# Side-chain swaps in a minibinder against adenylosuccinate synthetase

The binder covers a surface of adenylosuccinate synthetase from Pseudomonadota formed by the first strand of the chain shown, its C-terminal tail and nearby loops. All structures and effects on binding described here are predicted, and none has been measured.

Target sequence: MLHYVLGITKAYCTRVGSGPFPSELDIETEGRPGHQMSQKGREFGTVTGRKRRCGWLDLAALRRSIQINGVTGLCITKLDVLDGLDELRICTAYALGGKRVELLPMGADEVANCQPILESMPGWTASTVGMATMDALPVAARAYLERIEDLCGVPIDIVSTGPERRQTIVRRHPLA

Starting binder: MVEIIFEKIKDGLYLVEIKLSNGKTLTFYVYEKEFLEFLKDMQRIIDEEDDDDNTFFVIITDKN

This is the structural model for those sequences.
């Protein structure tokens, strides 16, 4: 009997291959958010050595994945990679020919013409590393996570705040 | 896409099944107290792979 489905996703998006990535950012220019994601997130494949493409979290894609996979709660990882950014953005939908769409189209020409619809949010300067409760997070980081919950329609039950086991916020334990 | 199934065997102990993209299946036991460490290990492994999926899933079930 199915009790719970946990979806585990980074606080931002990455891609290895050459397919569509509407919220993609420049990963090479120092001082820009995509460079920070790439470096602080160590977004390099250890097998191939290829740098991953990085970008703003695509909530339109995540929402669809939640629906298809029956996700009941989220674990957000690598939140600390976003520490220090002045501004964060979330892709909430796409614009195709001036029309808002919720799903990327199937055709290559149509996909190439899609633009992300981005919502801006304040960043935070304090470190989130090792925070063990939601209340310990900077206000803007909590707001970012709460906005993800609102847009996705499922709770964030776990937030990873570092590589160590104890560097975890647990709001609801999936196995308890 | 990585799909991980946790089937409760008894209180505090789960049989874990991982269905890999190549069709192979890994099976092993995980204690409940190791769950958070398991998640971090899986994220690290997935980060080291050339995989385009942004999300992986842990599915929790009871046996019949």
């Amino acid at each position: 009997m199915l009790h719970y489905v946990l979806g585990i996703t980074k606080a931002y998006c990455t891609r290895v291959g050459s397919g569509p990535f509407p919220s993609e950012l420049d990963i090479e220019t120092e001082g820009r958010p995509g460079h920070q994601m790439s470096q602080k997130g160590r977004e390099f494949g250890t097998v191939t050595g290829r740098k991953r493409r990085c970008g703003w979290l695509d909530l339109a894609a995540l929402r669809r994945s939640i629906q298809i996979n029956g996700v009941t709660g989220l674990c957000i990882t690598k939140l600390d990679v976003l520490d220090g950014l002045d501004e964060l953005r979330i892709c909430t939908a796409y614009a195709l020919g001036g029309k808002r769409v919720e799903l990327l189209p199937m055709g290559a020409d149509e996909v190439a013409n899609c633009q992300p619809i981005l919502e801006s949010m304040p960043g935070w300067t304090a470190s989130t590393v090792g925070m063990a409760t939601m209340d310990a997070l900077p206000v803007a980081a909590r707001a970012y996570l709460e906005r993800i919950e609102d847009l996705c329609g499922v709770p964030i039950d776990i937030v990873s705040t570092g590589p160590e086991r104890r560097q975890t916020i647990v709001r609801r334990h999936p196995l308890a | 896409m990585v799909e991980i199934i946790f089937e409760k065997i008894k209180d505090g102990l789960y049989l874990v099944e991982i269905k890999l993209s190549n069709g192979k299946t890994l099976t092993f036991y995980v204690y409940e107290k190791e769950f958070l460490e398991f998640l971090k290990d899986m994220q690290r492994i997935i980060d080291e792979e050339d995989d385009d999926d942004n999300t992986f899933f842990v599915i929790i079930t009871d046996k019949n």

The 64-residue binder lays its first helix across this surface, runs an acidic loop past basic target side chains, and pairs its fourth strand with the target's first. Every swap is in the binder, and each trial modifies the current lead, initially the starting design.

## Trial 1

Swapping tyrosine 14 to phenylalanine, lysine 33 to arginine and leucine 36 to alanine scores below the current lead. Without its hydroxyl, strand residue 14 cannot hydrogen-bond to the backbone of target Leu175. In the helix, Ala36 no longer reaches target Val170, and Arg33 loses a backbone bond to target Arg165.

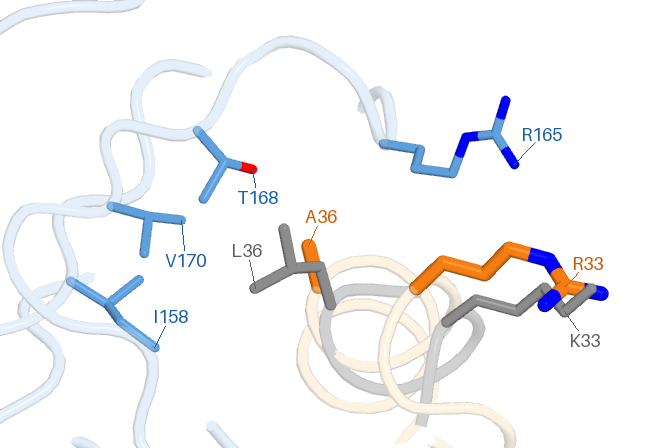
Leucine 36 to alanine and lysine 33 to arginine near target Arg165, Thr168 and Val170, with old side chains gray, new ones orange and target residues blue. Dashes in these pictures mark polar contacts in a single prediction; the description keeps to bonds found in a majority of the models.

## Trial 2

With aspartate 51 to glutamate, valine 58 to alanine and aspartate 62 to histidine, the design scores far below the current lead. In the pairing strand, Ala58 loses contact with target Ile8, and His62 gives up backbone pairing with target Met1, plausibly loosening the strand. Loop residue 51 stays peripheral.

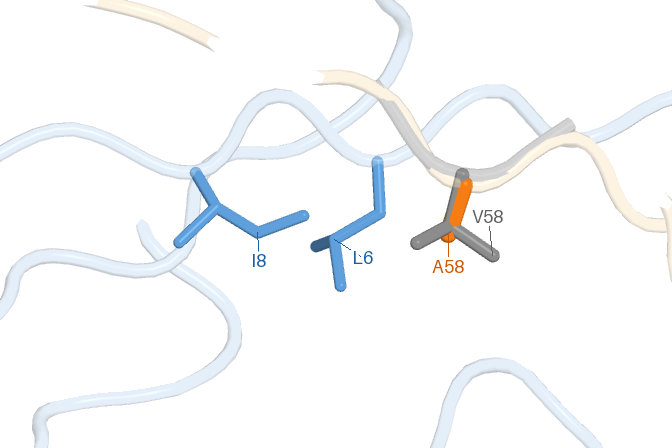
Valine 58 to alanine beside target Leu6 and Ile8.

## Trial 3

Glutamate 37 to methionine, lysine 40 to arginine and isoleucine 59 to glutamine together score level with the current lead. Helix residue Arg40 loses the hydrogen bond to target Ser160 but keeps those to Thr168 and the adjoining loop backbone, suggesting that either long cation fits. Met37 settles against target Arg165, while Gln59 leaves target Val5.

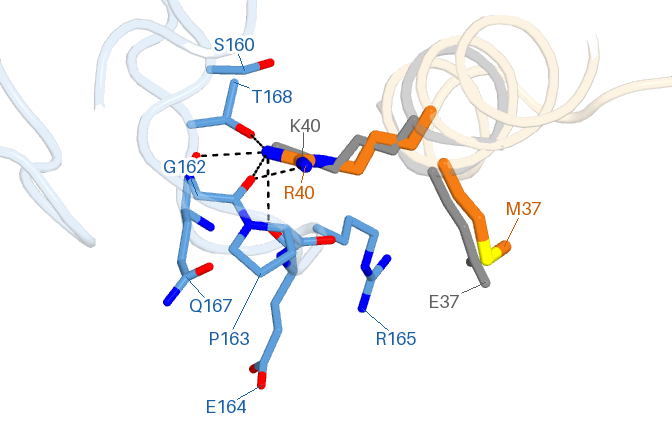
Lysine 40 to arginine and glutamate 37 to methionine near target Ser160, Arg165 and Thr168.

## Trial 4

The combination of aspartate 52 to asparagine, threonine 61 to valine and aspartate 62 to asparagine scores above the current lead and replaces it. Where threonine only grazed the target, Val61 pairs with the backbone of target Tyr4 and lies against Tyr4 and Leu175, a hydrophobic setting that suits this strand-favoring residue. Asn62 bonds to target His3 instead of Met1, indicating a shifted strand register. These changes may outweigh loop residue 52's lost salt bridge to target Arg15.

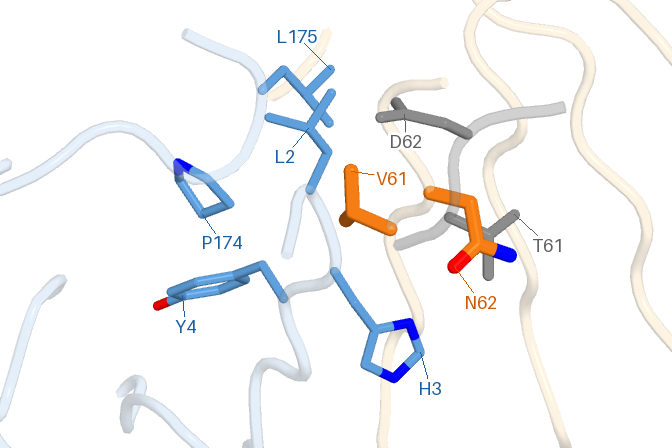
Threonine 61 to valine and aspartate 62 to asparagine near target His3, Tyr4 and Leu175, with the old binder overlaid on the new pose.

## Trial 5

Three loop swaps, aspartate 50 to glycine, asparagine 54 to aspartate and threonine 55 to isoleucine, score about even with the current lead. Ile55 moves from target Lys10 to a largely hydrophobic patch of Gly7, Leu62, Ser65 and Ile66, and Asp54 forms a salt bridge with target Arg15. Gly50 loses backbone bonds to target Thr46, Val47 and Thr48, possibly canceling the gains.

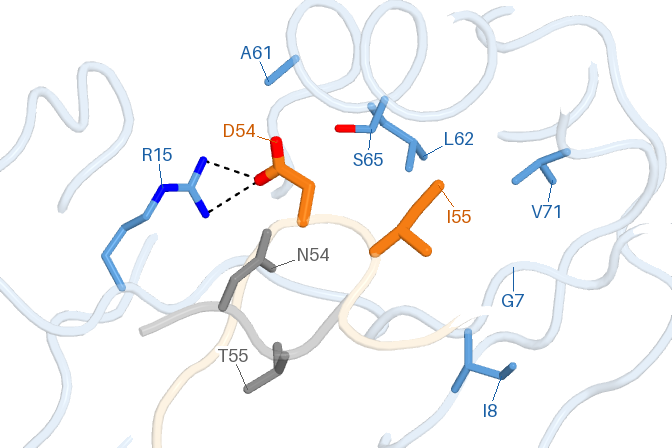
Threonine 55 to isoleucine and asparagine 54 to aspartate near target Arg15, Leu62 and Ser65, with the old binder overlaid on the new pose.

## Trial 6

Changing aspartate 47 to arginine, aspartate 53 to leucine and valine 58 to histidine scores below the current lead. Helix residue Asp47 formed salt bridges with target Lys10, Arg52 and Lys78, whereas arginine brings a probably unfavorable positive charge into that cluster. Leu53 loses a bond to the backbone of target Gly17, and His58 keeps valine's partners.

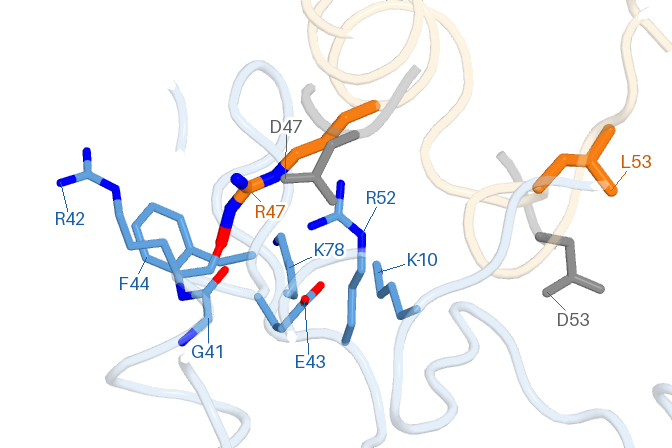
Aspartate 47 to arginine and aspartate 53 to leucine, with target Lys10, Arg52 and Lys78.

## Trial 7

The design with phenylalanine 35 to leucine, glutamate 37 to leucine and lysine 63 to glutamate scores far below the current lead. Helix residue Leu35 still meets the target's tail but misses Leu6. Glu63 loses lysine's bonds to the backbone of target Pro174 and Ala176, where a carboxylate cannot act as donor. Leu37's new contact with target Arg165 apparently does not compensate.

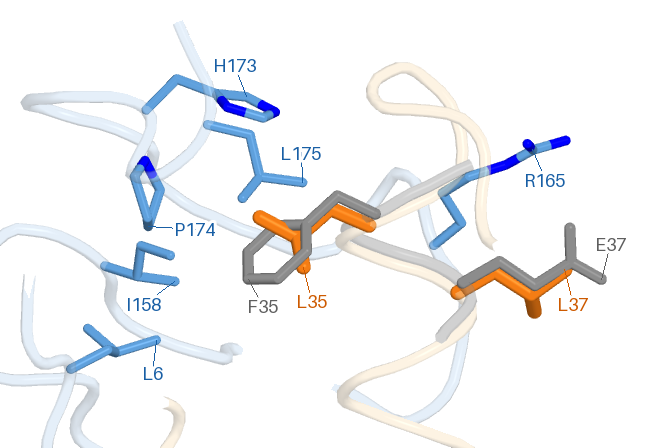
Phenylalanine 35 to leucine and glutamate 37 to leucine near target Leu6, Arg165 and Leu175.

## Trial 8

Glutamine 43 to isoleucine, threonine 55 to isoleucine and phenylalanine 56 to proline score above the current lead and are carried forward. Ile55 takes over the patch around target Gly7, Leu62 and Ser65 that Phe56 held, and also reaches Ile66. Pro56 has little target contact but may stiffen the loop, and helix residue Ile43 stays against target Thr77. Ile55 brought no net gain in trial 5, so its companions probably matter.

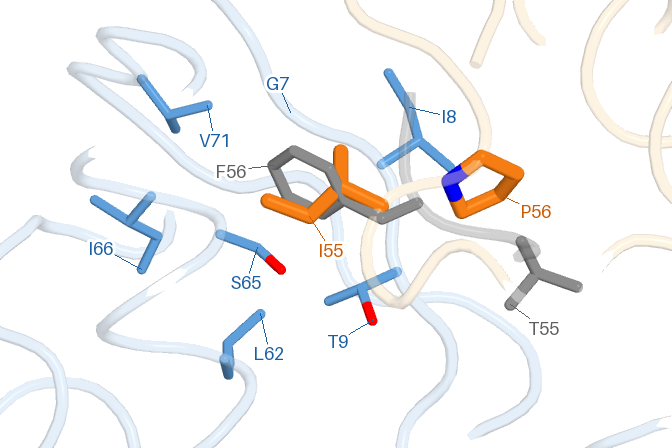
Threonine 55 to isoleucine and phenylalanine 56 to proline near target Leu62, Ser65 and Ile66, with the old binder overlaid on the new pose.

## Trial 9

Swapping phenylalanine 35 to alanine, aspartate 50 to methionine and isoleucine 55 to asparagine scores below the current lead. The pose shifts, and Ala35 no longer reaches target His173 or Pro174. Met50 loses the salt bridge to target Arg52, while polar Asn55 trades hydrophobic packing for a hydrogen bond to target Ser65.

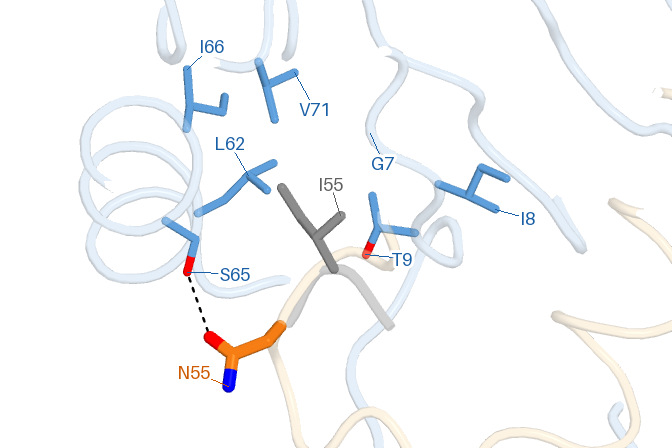
Isoleucine 55 to asparagine near target Leu62, Ser65 and Ile66.

## Trial 10

With glutamate 48 to methionine, phenylalanine 57 to tryptophan and lysine 63 to histidine, the binder scores below the current lead. Met48 and Trp57 keep their backbone bonds but lose packing on target Thr46 and Ile8, respectively. His63, shorter than lysine, no longer bonds to the backbone of target Leu175 and Ala176.

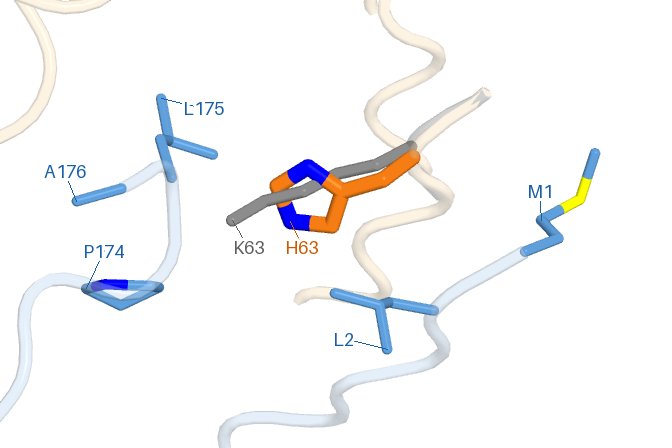
Lysine 63 to histidine near target Leu2, Leu175 and Ala176.

## Trial 11

Glutamate 32 to lysine, phenylalanine 57 to leucine and valine 61 to aspartate give a design that scores below the current lead. Asp61 loses both pairing with target Tyr4 and packing on Tyr4 and Leu175, as expected of a charge at a hydrophobic site. Leu57 leaves target Ile8 for Asn69, while helix residue Lys32 adds contacts along the target's tail.

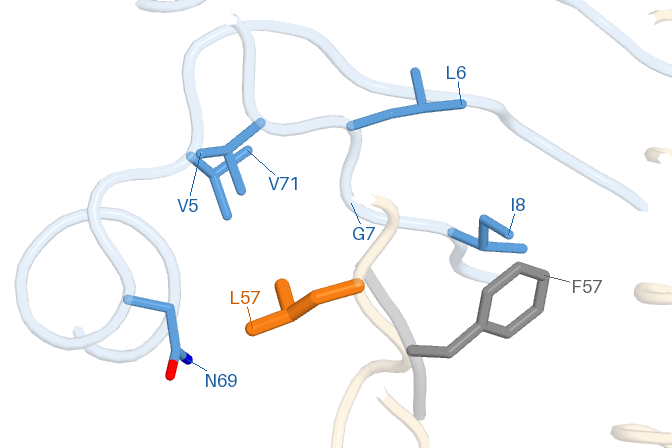
Phenylalanine 57 to leucine near target Ile8 and Asn69.

## Trial 12

Together, glutamate 32 to lysine, glutamate 37 to aspartate and phenylalanine 57 to leucine score on a par with the current lead. Leu57 now preserves the pairing and packing with target Ile8. Lys32 adds contact with target His173, and Asp37 a salt bridge to target Arg165, without net benefit. The comparison points to Asp61 as the likely liability in trial 11.

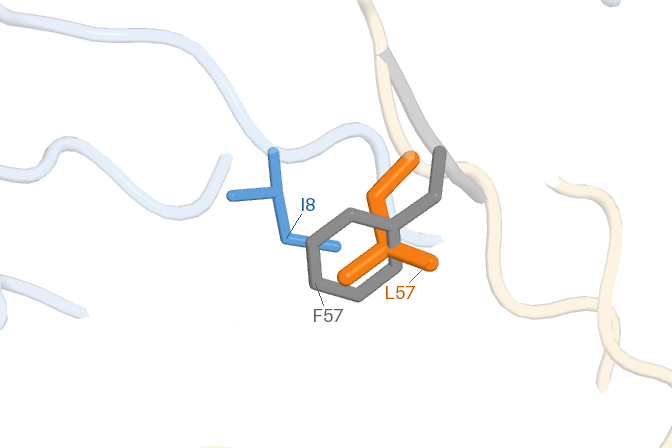
Phenylalanine 57 to leucine beside target Ile8.

## Trial 13

The set of lysine 40 to histidine, isoleucine 55 to histidine and asparagine 62 to threonine scores far below the current lead. His40 loses bonds to target Ser160 and the Gln167 backbone, perhaps for lack of reach and charge. His55 leaves the hydrophobic patch, and Thr62 touches target His3 without hydrogen-bonding to it.

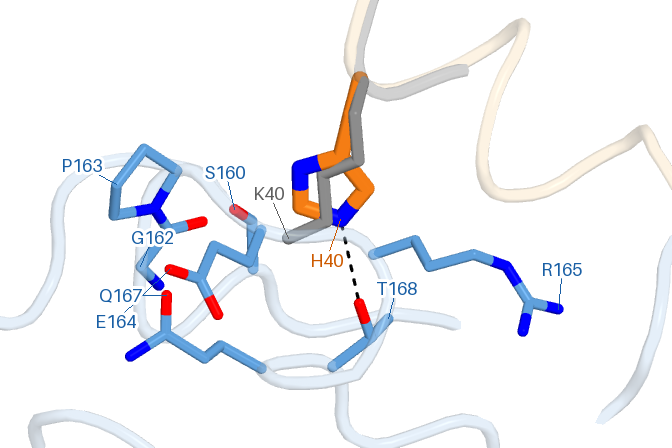
Lysine 40 to histidine near target Ser160, Gly162, Gln167 and Thr168.

## Trial 14

Changing glutamate 32 to lysine, asparagine 54 to aspartate and phenylalanine 57 to leucine scores about the same as the current lead. Lys32 and Leu57 behave as in trial 12. Asp54 exchanges hydrogen bonds to target Arg15 and Ser65 for a salt bridge to Arg15, seemingly an even trade.

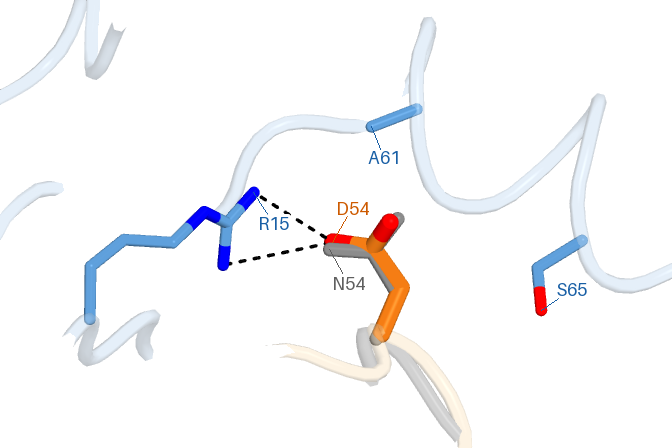
Asparagine 54 to aspartate among target Arg15, Ala61 and Ser65.

## Trial 15

A binder carrying lysine 40 to tyrosine, asparagine 52 to glutamate and isoleucine 59 to leucine scores below the current lead. Tyr40 bonds to the backbone of target Pro163 but loses lysine's network with Ser160, Gly162, Gln167 and Thr168, the likeliest cost. Glu52 slides from target Arg15 toward Gly17, and Leu59 keeps its contacts with target Leu6.

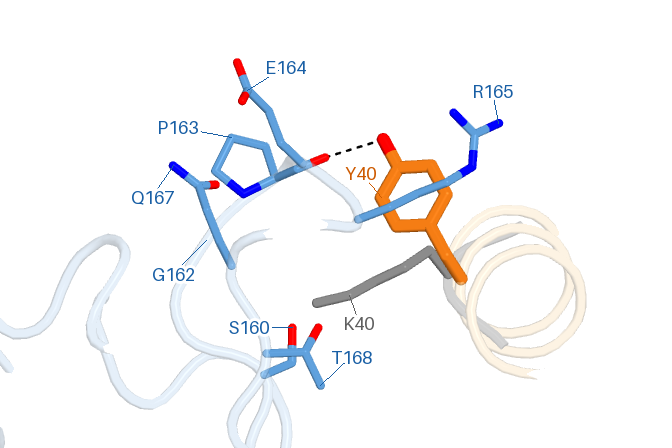
Lysine 40 to tyrosine near target Ser160, Pro163 and Thr168.

## Trial 16

Phenylalanine 35 to valine, aspartate 47 to tyrosine and glutamate 48 to tyrosine score far below the current lead. Both tyrosines lie against target Pro163. Tyr47 bonds to target Asp80 but cannot replace the salt bridges to the basic cluster, and Tyr48 leaves target Thr46. The smaller Val35 loses target Pro174.

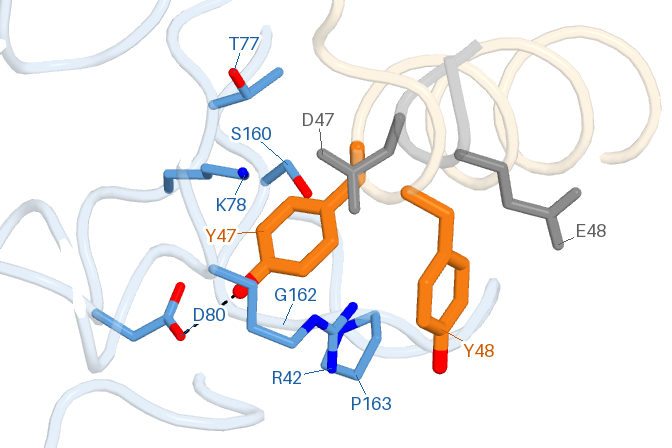
Aspartate 47 to tyrosine and glutamate 48 to tyrosine near target Lys78, Asp80 and Pro163, with the old binder overlaid on the new pose.

## Trial 17

With tyrosine 14 to phenylalanine, glutamate 49 to phenylalanine and valine 61 to isoleucine, the design scores far below the current lead. Phe14 again loses its hydrogen bond to target Leu175, and both Ile61 and binder Phe6 lose contact with that leucine, suggesting a looser hold on the tail. In the loop, Phe49 loses a backbone bond to target Arg52.

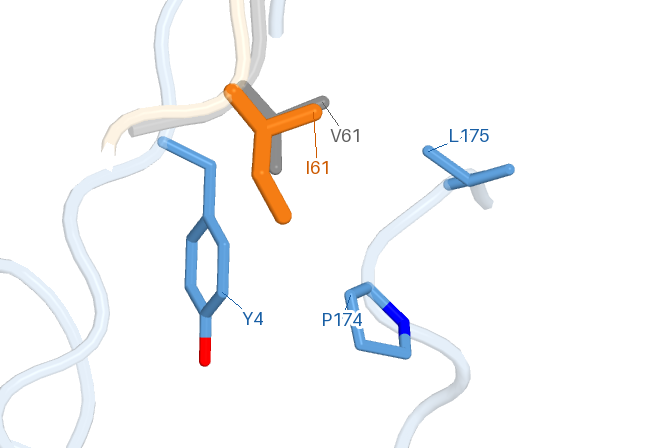
Valine 61 to isoleucine near target Tyr4, Pro174 and Leu175.

## Trial 18

Swapping leucine 39 to tyrosine, isoleucine 55 to valine and asparagine 62 to glutamine scores far below the current lead. The bulkier helix residue Tyr39 gains target Cys75 and Thr168 but leaves Ile8. Val55 falls short of target Leu62 and Ile66, probably underfilling the patch, and Gln62 loses the hydrogen bond to target His3.

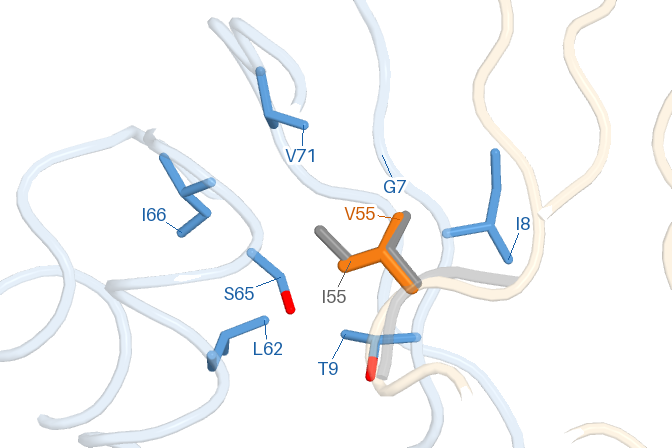
Isoleucine 55 to valine near target Gly7, Leu62, Ser65 and Ile66.

## Trial 19

The combination of asparagine 52 to valine, proline 56 to phenylalanine and asparagine 62 to glutamine scores below the current lead. Phe56 regains broad contact around target Gly7, Leu62 and Ser65, but may compete with binder Ile55 there. Val52 loses its hold on target Arg15 and the Val16 backbone, and Gln62 again makes no hydrogen bond to target His3.

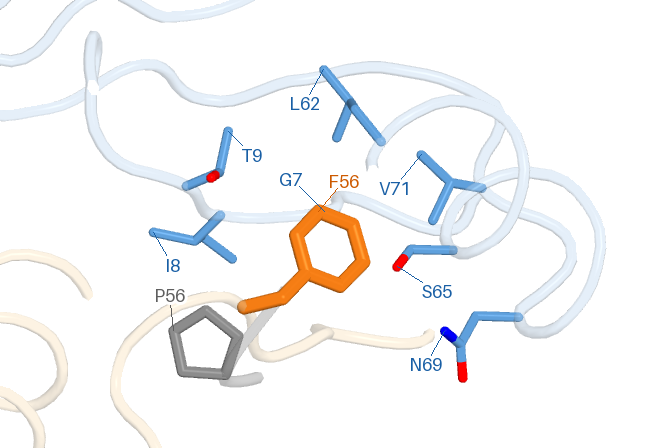
Proline 56 to phenylalanine near target Gly7, Leu62 and Ser65.

## The final design

The best design comes from trial 8 and scores far above the start, with a confidently predicted interface. It carries Asn52, Val61 and Asn62 from trial 4, plus Ile43, Ile55 and Pro56.

Final binder: MVEIIFEKIKDGLYLVEIKLSNGKTLTFYVYEKEFLEFLKDMIRIIDEEDDNDNIPFVIIVNKN

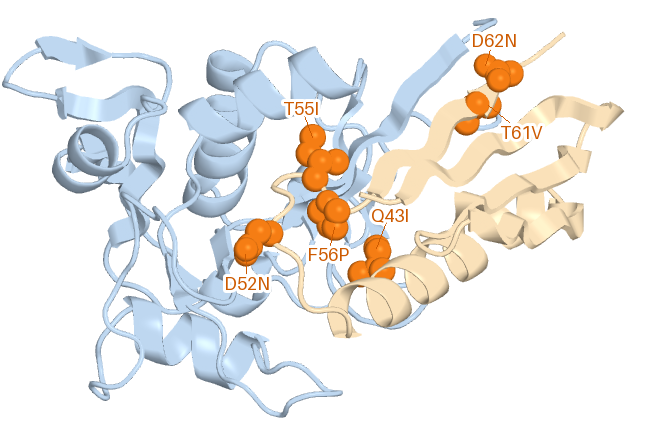
The final complex, with the target pale blue, the binder pale orange and side chains that differ from the start as orange spheres.

## What the target wants

Because swaps come in groups, individual preferences are inferences. The predictions favor a binder strand paired with the target's first strand, with valine at 61 against target Tyr4 and Leu175 and asparagine at 62 bonding to target His3. Binder Tyr14, Phe35 and Lys63 hold the target's tail through hydrophobic packing and backbone hydrogen bonds.

Along the binder helix, the predictions favor leucine at 39, lysine or arginine at 40 for the target loop between Ser160 and Thr168, and aspartate at 47 for target Lys10, Arg52 and Lys78. In the binder loop, they favor aspartate at 50 and isoleucine at 55 against target Leu62 and Ile66, alongside proline at 56. Binder positions 32, 37, 54 and 57 tolerate some variation, though extra salt bridges there bring no evident gain.

The swaps to avoid, by these predictions, are smaller side chains at binder position 35, rings at 40, loss of the acid at 47, smaller or polar replacements for Ile55, a charge at 61, and removal of the hydrogen-bond donors at 14 and 63.